The target is a bacterial four helix bundle protein, possibly just one domain of it. Its binding site combines hydrophobic helical surfaces, several basic side chains and the neighbouring loops.

The target sequence: MQSLGNILKTKTVDKNKYIFREFQDYGVRLAEDLGDLAHKSLYIRLAKTVDRQILEQCKRFVIDSNANNKGALFMWKMKQLHQKVHNT

The starting binder, a nanobody numbered sequentially along its chain: QVQLVETGGGLVQPGGSLRLSCTASGFSSIILAENWVRQAPGKGLEWLSSITAFDDETLYADSVKGRFTISRDNAKNTLYLQMNSLQPDDTAVYFCAKEVFTDSLEFEDYWGQGTQVTVSS

Modelled complex:
């Protein structure tokens, strides 16, 4: 008699496929929230490569702003965080 | 394929005015800020003015504040520097520079080739 836990362990799921879709969904939503869908593919690549905590910190900084170009402000904040790391 | 081209330089008499233009093409990058910088003969680079992409905030060096005005036309992808009350010590090569985030996920600066401004009698 197999437990439900043992049955689920024998399923093979392509985690790379689901991980890529998660990055794609996050990147598209970020581009939408920033009003910068013209650079959608860039935000997807950021979601795949940059620490998610950094992306969330930059997003929180931008969301409350009155900036006319939130995509540019997002990148400006990311550059500030990047420069702090390089200057240590 | 990215190109920045400065125009509008030339010879002008003291007290005169010029408007420099910097036209960008081939950009797929996110621009963060745009800058004017000059290099006088035998001297280093001097930052003059900046405009941010996110809120159009302008900044000026004390040496040009009140005489120079930075502006941008996003529809034409063109950055401007209006220079008034020019004096001989404003003689320099003037460069535009853009701070960008590239498709390679790098922060980079792009520079134009420069345009010569000569202020003399």
């Amino acid at each position: 008699m197999q437990s439900l836990g043992n049955i689920l362990k024998t399923k093979t799921v392509d985690k790379n496929k689901y991980i890529f879709r998660e990055f794609q969904d996050y990147g598209v939503r970020l581009a939408e929230d920033l009003g910068d869908l013209a650079h959608k593919s860039l935000y997807i690549r950021l979601a795949k490569t940059v620490d998610r905590q950094i992306l969330e910190q930059c997003k929180r900084f931008v969301i409350d702003s009155n900036a006319n170009n939130k995509g540019a402000l997002f990148m400006w904040k990311m550059k500030q965080l990047h420069q702090k790391v390089h200057n240590t | 394929q990215v190109q920045l081209v400065e125009t509008g330089g030339g010879l002008v008499q003291p007290g005169g005015s010029l408007r420099l233009s910097c036209t960008a093409s081939g950009f797929s990058s996110i621009i963060l800020a745009e800058n004017w910088v000059r290099q006088a003969p035998g001297k280093g680079l001097e930052w003059l003015s900046s405009i941010t992409a996110f809120d159009d905030e302008t900044l000026y060096a004390d040496s040009v504040k009140g005489r120079f005005t930075i502006s941008r036309d996003n529809a034409k992808n063109t950055l401007y520097l209006q220079m008034n009350s020019l004096q001989p010590d404003d003689t320099a090569v003037y460069f535009c520079a853009k701070e960008v985030f590239t498709d390679s996920l790098e922060f980079e600066d792009y520079w134009g080739q420069g345009t010569q401004v000569t202020v003399s009698s």

At the outset, binder I30 and L32 in CDR1 meet target M75, and binder F54 in CDR2 lies against target A72, L73 and W76. From CDR3, F101, L105 and F107 cover a stretch that includes target L42, L46 and M78. All structures and binding changes here are computed predictions, not measurements.

Q: Is F54W+D109R expected to raise or lower affinity?

A: It is expected to raise it greatly, and this becomes the working design. W54 keeps the phenylalanine's partners, including backbone hydrogen bonds to target N68 and N69, and its larger ring may fill the space better. R109 gives up a marginal contact with target K79. Since the replacements arrive together, neither gets sole credit.

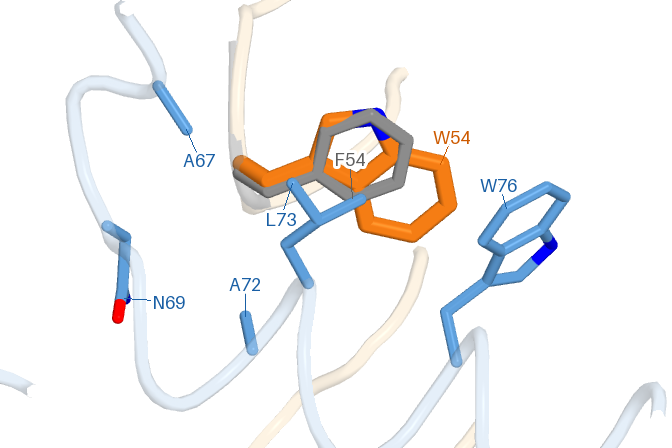
F54W beside target A72, L73 and W76, with the old side chain gray, the new one orange and target residues blue. The close-ups each come from a single predicted structure, whose polar contacts are dashed; the discussion ignores those that don't recur across predictions.

Q: Suppose we introduce S28D+W54F+D56G. What happens to binding?

A: Predicted binding falls sharply. F54 still rests on target A72, L73 and W76, but its backbone hydrogen bonds disappear. D28 stays peripheral, and G56 loses a light touch on target N68. Phenylalanine makes those bonds in the starting design, so the flexible glycine may be loosening the loop.

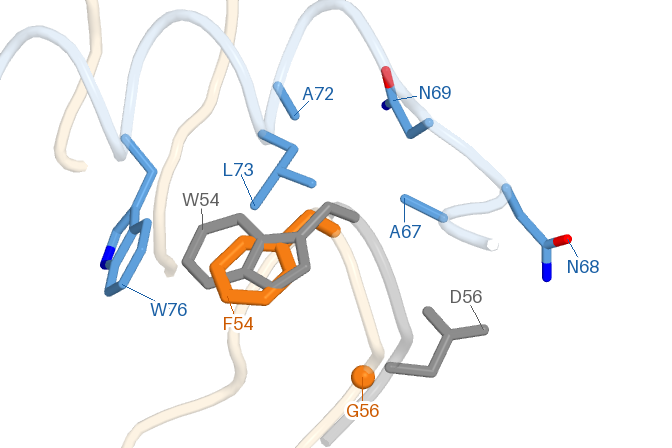
W54F and D56G near target N68, N69 and W76.

Q: Which way does affinity move with L32I+A53L+D103T?

A: Downward, in the prediction. I32 still meets target M75 and W76, L53 remains marginal, and T103 keeps the backbone hydrogen bond to target R45. Binder I30, however, loses target A72, which suggests a small disturbance in how CDR1 sits.

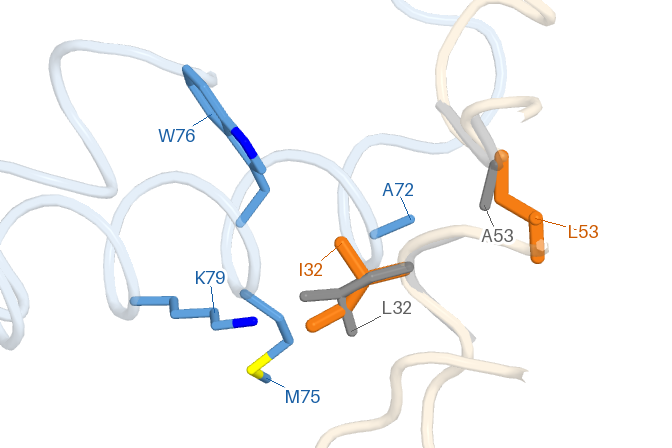
L32I and A53L near target A72, M75 and W76.

Q: Should L32M+A53I+F101V be avoided?

A: Yes, modelled binding drops steeply. The candidate cannot be placed reliably on the target, so we have only the old contacts to go on. Binder F101 spans target L42, L46, M75 and M78, which valine is probably too small to do. The other replacements may also contribute.

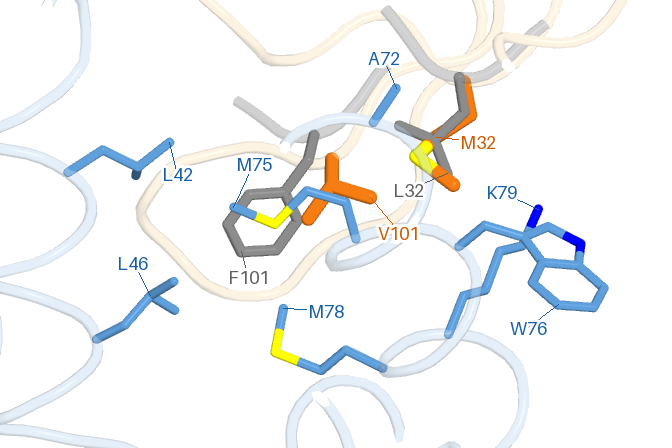
L32M and F101V laid onto the earlier pose, near target L46, M75 and M78.

Q: Would I31L+T102L outcompete the working design?

A: No, it is predicted to lose badly, and no dependable bound arrangement emerges. Binder I31 and T102 only graze target A72 and L42, respectively, so the contacts do not explain the loss.

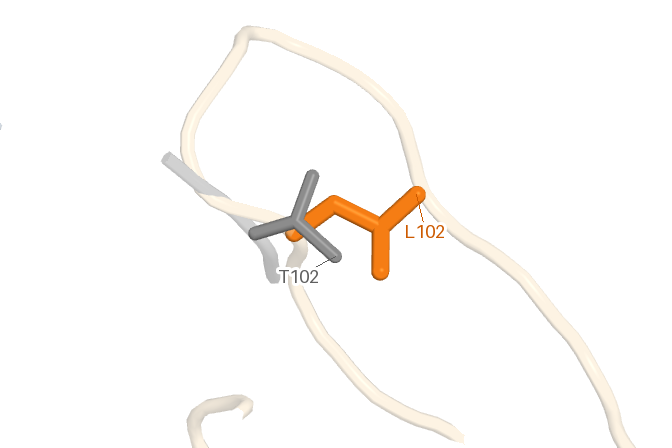
T102L, with no target residue close enough to draw.

Q: If the binder carried S28K+F107R, would binding strengthen?

A: No, it is expected to weaken greatly, and the binding position becomes uncertain. Binder F107 lies against target M75, M78 and K79. Arginine would put a positive charge beside two methionines and a lysine, plausibly a poor match, though K28 is not tested separately.

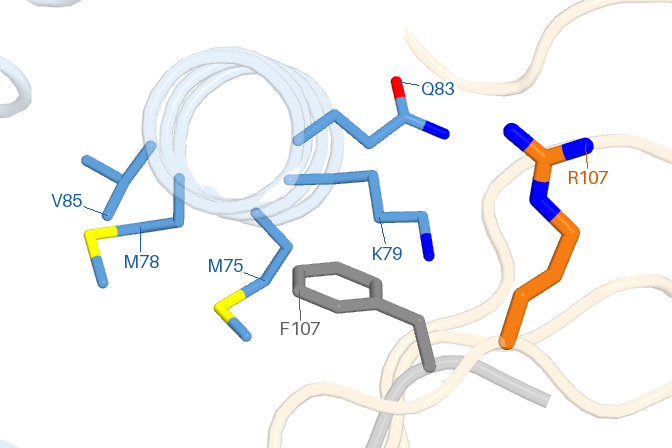
F107R near target M75, M78 and K79.

Q: Should we expect S28Y+E108R to enhance or reduce affinity?

A: It is expected to enhance it, and both replacements join the working design. Neither Y28 nor R108 holds a steady target contact in this model, so the gain has no direct explanation at the interface.

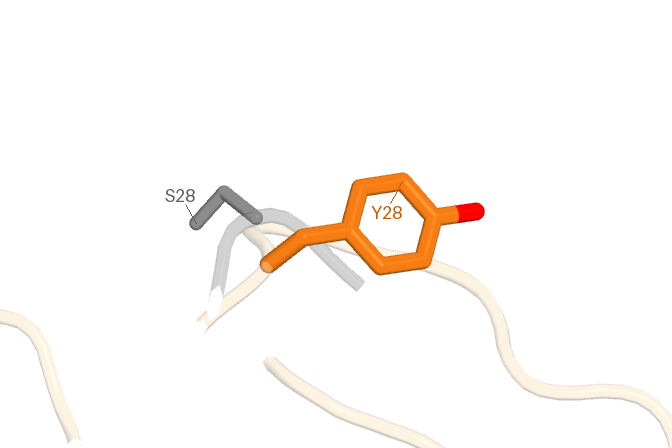
S28Y, with no target residue within drawing range.

Q: What happens to binding if we introduce W54Y+T102W?

A: Computed binding decreases greatly, with no trustworthy placement. Tyrosine offers a smaller, more polar ring to target A72, L73 and W76, while W102 adds bulk at the rim. Either could be responsible.

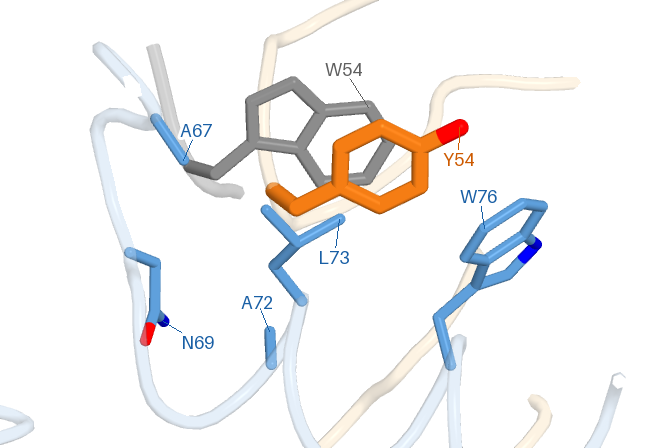
W54Y beside target A72, L73 and W76.

Q: In which direction does W54T+L105D take affinity?

A: Far downward, by prediction, and the complex is unresolved. Threonine lacks the tryptophan's broad face, and aspartate puts a charge where binder L105 nestles among target L42, R45, L46 and T49. Both hydrophobic patches probably suffer.

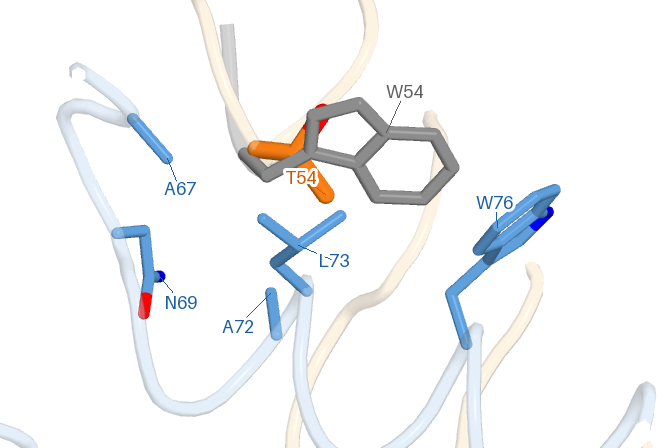
W54T beside target A72, L73 and W76.

Q: Is W54D+F107Y a combination to avoid?

A: Yes, predicted binding drops heavily, leaving no credible pose. Aspartate is likely ill suited to the nonpolar surface around target L73 and W76. Y107 keeps an aromatic ring, but we cannot judge its added hydroxyl in this company.

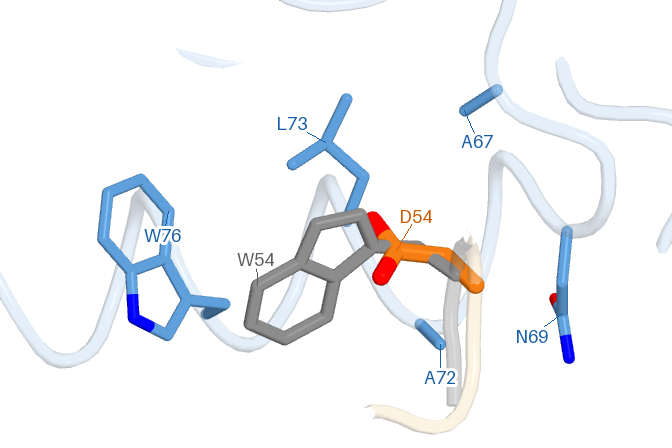
W54D laid onto the earlier pose, near target A72, L73 and W76.

Q: Would A33E+W54Y+L105G beat the working design to the target?

A: No, it is expected to lose by a wide margin, and its placement is unreliable. Binder A33 has no steady contact to lose, whereas W54 and L105 cover separate hydrophobic patches. Shrinking both may remove too much buried surface.

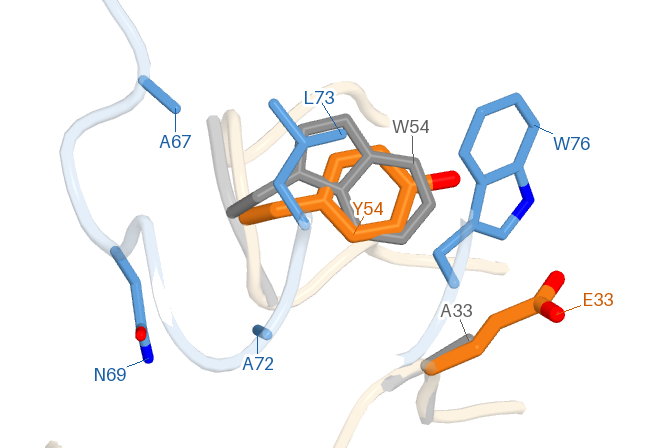
W54Y and A33E laid onto the earlier pose, with target A72, L73 and W76.

Q: Would a binder carrying I31V+L105G hold on more tightly?

A: No, its modelled hold is much weaker. V31 brushes target A72 just as isoleucine does, but G105 loses the leucine's contacts with target L42, R45, L46 and T49. The missing leucine side chain is the likelier cause, although it is not isolated.

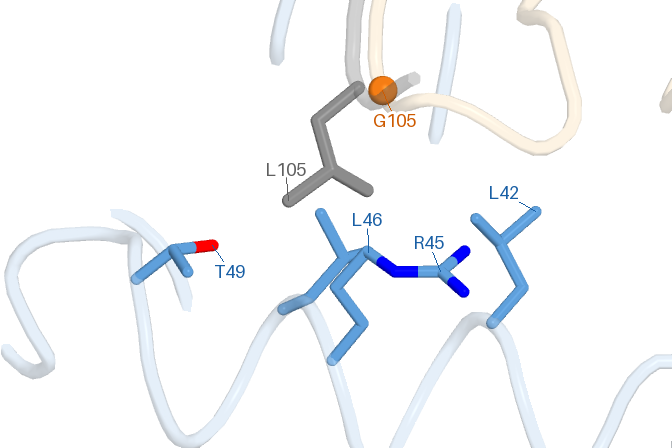
L105G beside target L42, R45, L46 and T49.

Q: Is D55E+F101M+L105Q expected to help or hurt affinity?

A: It is expected to hurt greatly, and no convincing complex forms in the model. Binder D55 only skims target N68, but F101 and L105 share target L42 and L46. A flexible methionine and a polar glutamine probably cover those leucines less well.

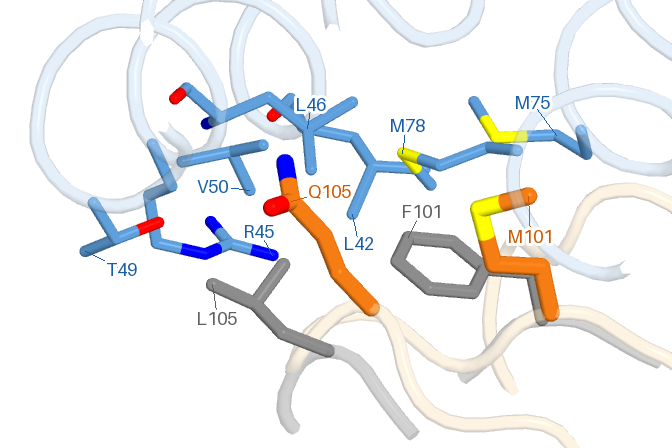
F101M and L105Q laid onto the earlier pose, near target L42, L46 and M78.

Q: Say we introduce S29Q+D103E+L105Q. How does binding respond?

A: Predicted binding decreases sharply, and the binder shifts. The backbone hydrogen bond from binder 103 to target R45 is gone, and E103 sits against target D51, where like charges presumably repel. Q29 and Q105 find no steady partners, while binder L32, F101 and F107 lose target W76, M78 and M75, respectively.

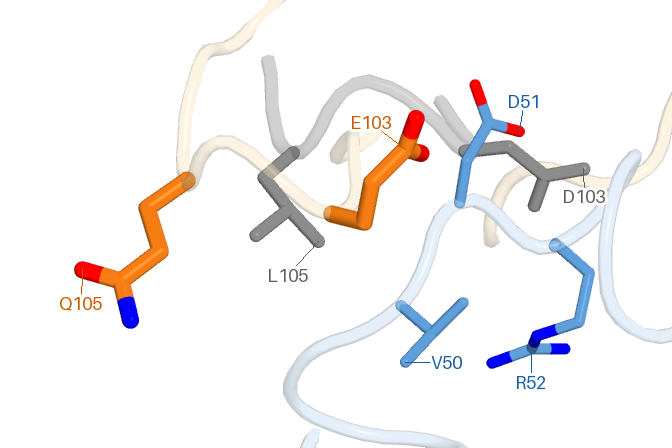
L105Q and D103E near target V50, D51 and R52, with the old binder laid onto the new pose.

Q: Where does affinity go with T52N+E57S+T102D?

A: Upward, as computed, and this becomes the working design. N52 and S57 make no steady contact, and D102 only grazes target L42. Elsewhere, binder S29 gains a backbone hydrogen bond to target H39, while binder I30, F101 and L105 lose target A72, L42 and L46, respectively. The benefit may come indirectly, from the loops resettling.

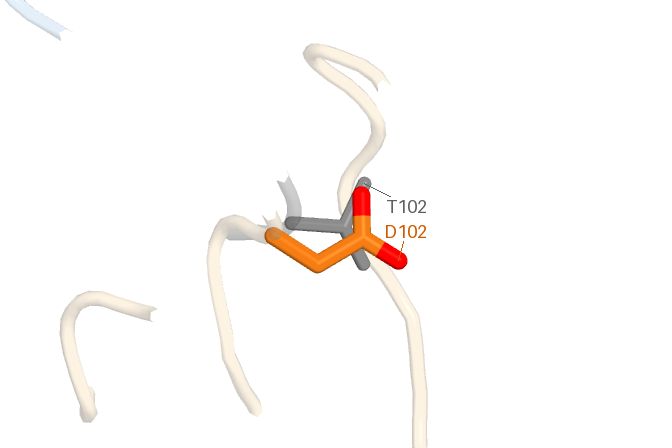
T102D, with no target residue near enough to show.

Q: Should we steer clear of D55Y+F101W?

A: Yes, expected binding drops a long way, with no reliable placement. Binder F101 fits among target L46, M75 and M78, where tryptophan may be too bulky. Y55 could also disturb the loop beside target N68.

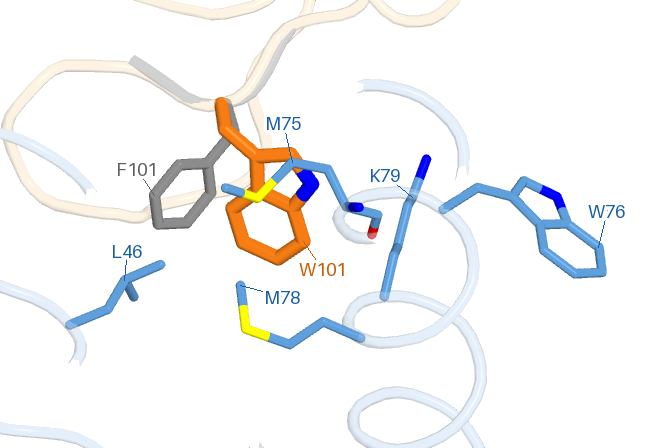
F101W laid onto the earlier pose, near target L46, M75 and M78.

Q: Would Y28L+D55T outcompete the working design?

A: No, it is predicted to fall far behind. In the current working design, Y28 hydrogen-bonds to target S41 and leans on target L42. Leucine has neither hydroxyl nor ring and merely brushes target H39. That plausibly accounts for the loss, though T55, marginally near target A67 and N68, may share in it.

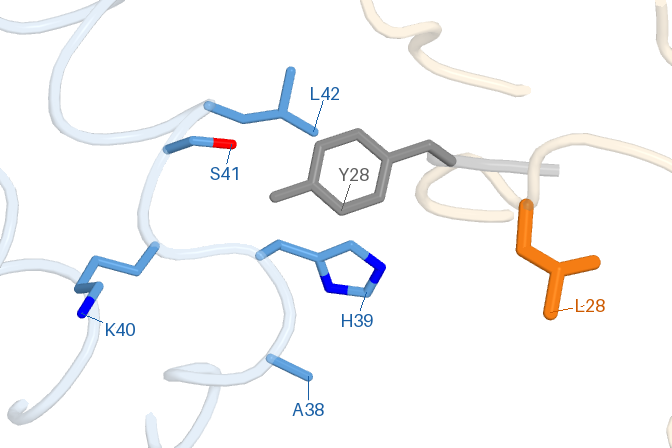
Y28L near target H39, S41 and L42.

The best design overall carries S28Y+T52N+F54W+E57S+T102D+E108R+D109R. It is predicted to bind far better than the start, with moderate confidence in its modelled interface.

Its sequence: QVQLVETGGGLVQPGGSLRLSCTASGFYSIILAENWVRQAPGKGLEWLSSINAWDDSTLYADSVKGRFTISRDNAKNTLYLQMNSLQPDDTAVYFCAKEVFDDSLEFRRYWGQGTQVTVSS

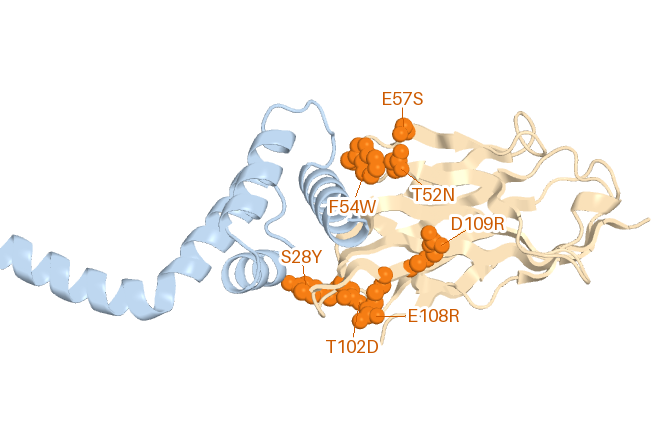
The whole final complex, with the target pale blue, the binder pale orange and side chains that differ from the start as orange spheres.

So what does this target want from a binder? The predictions favor well-fitted hydrophobic side chains: tryptophan at 54 against target A72, L73 and W76, phenylalanines at 101 and 107 around target M75 and M78, and leucine at 105 beside target R45. Binder I30 and L32 complete the cover of target M75. Around this core, they favor tyrosine at 28 reaching target S41, and loops that preserve the backbone hydrogen bonds from binder 29, 54 and 103 to target H39, N68 and N69, and R45.

They disfavor smaller or polar side chains at 54 and 105, resizing 101, a positive charge at 107, and an acid brought near target D51. Every candidate combines replacements, so these preferences for single positions remain inferences.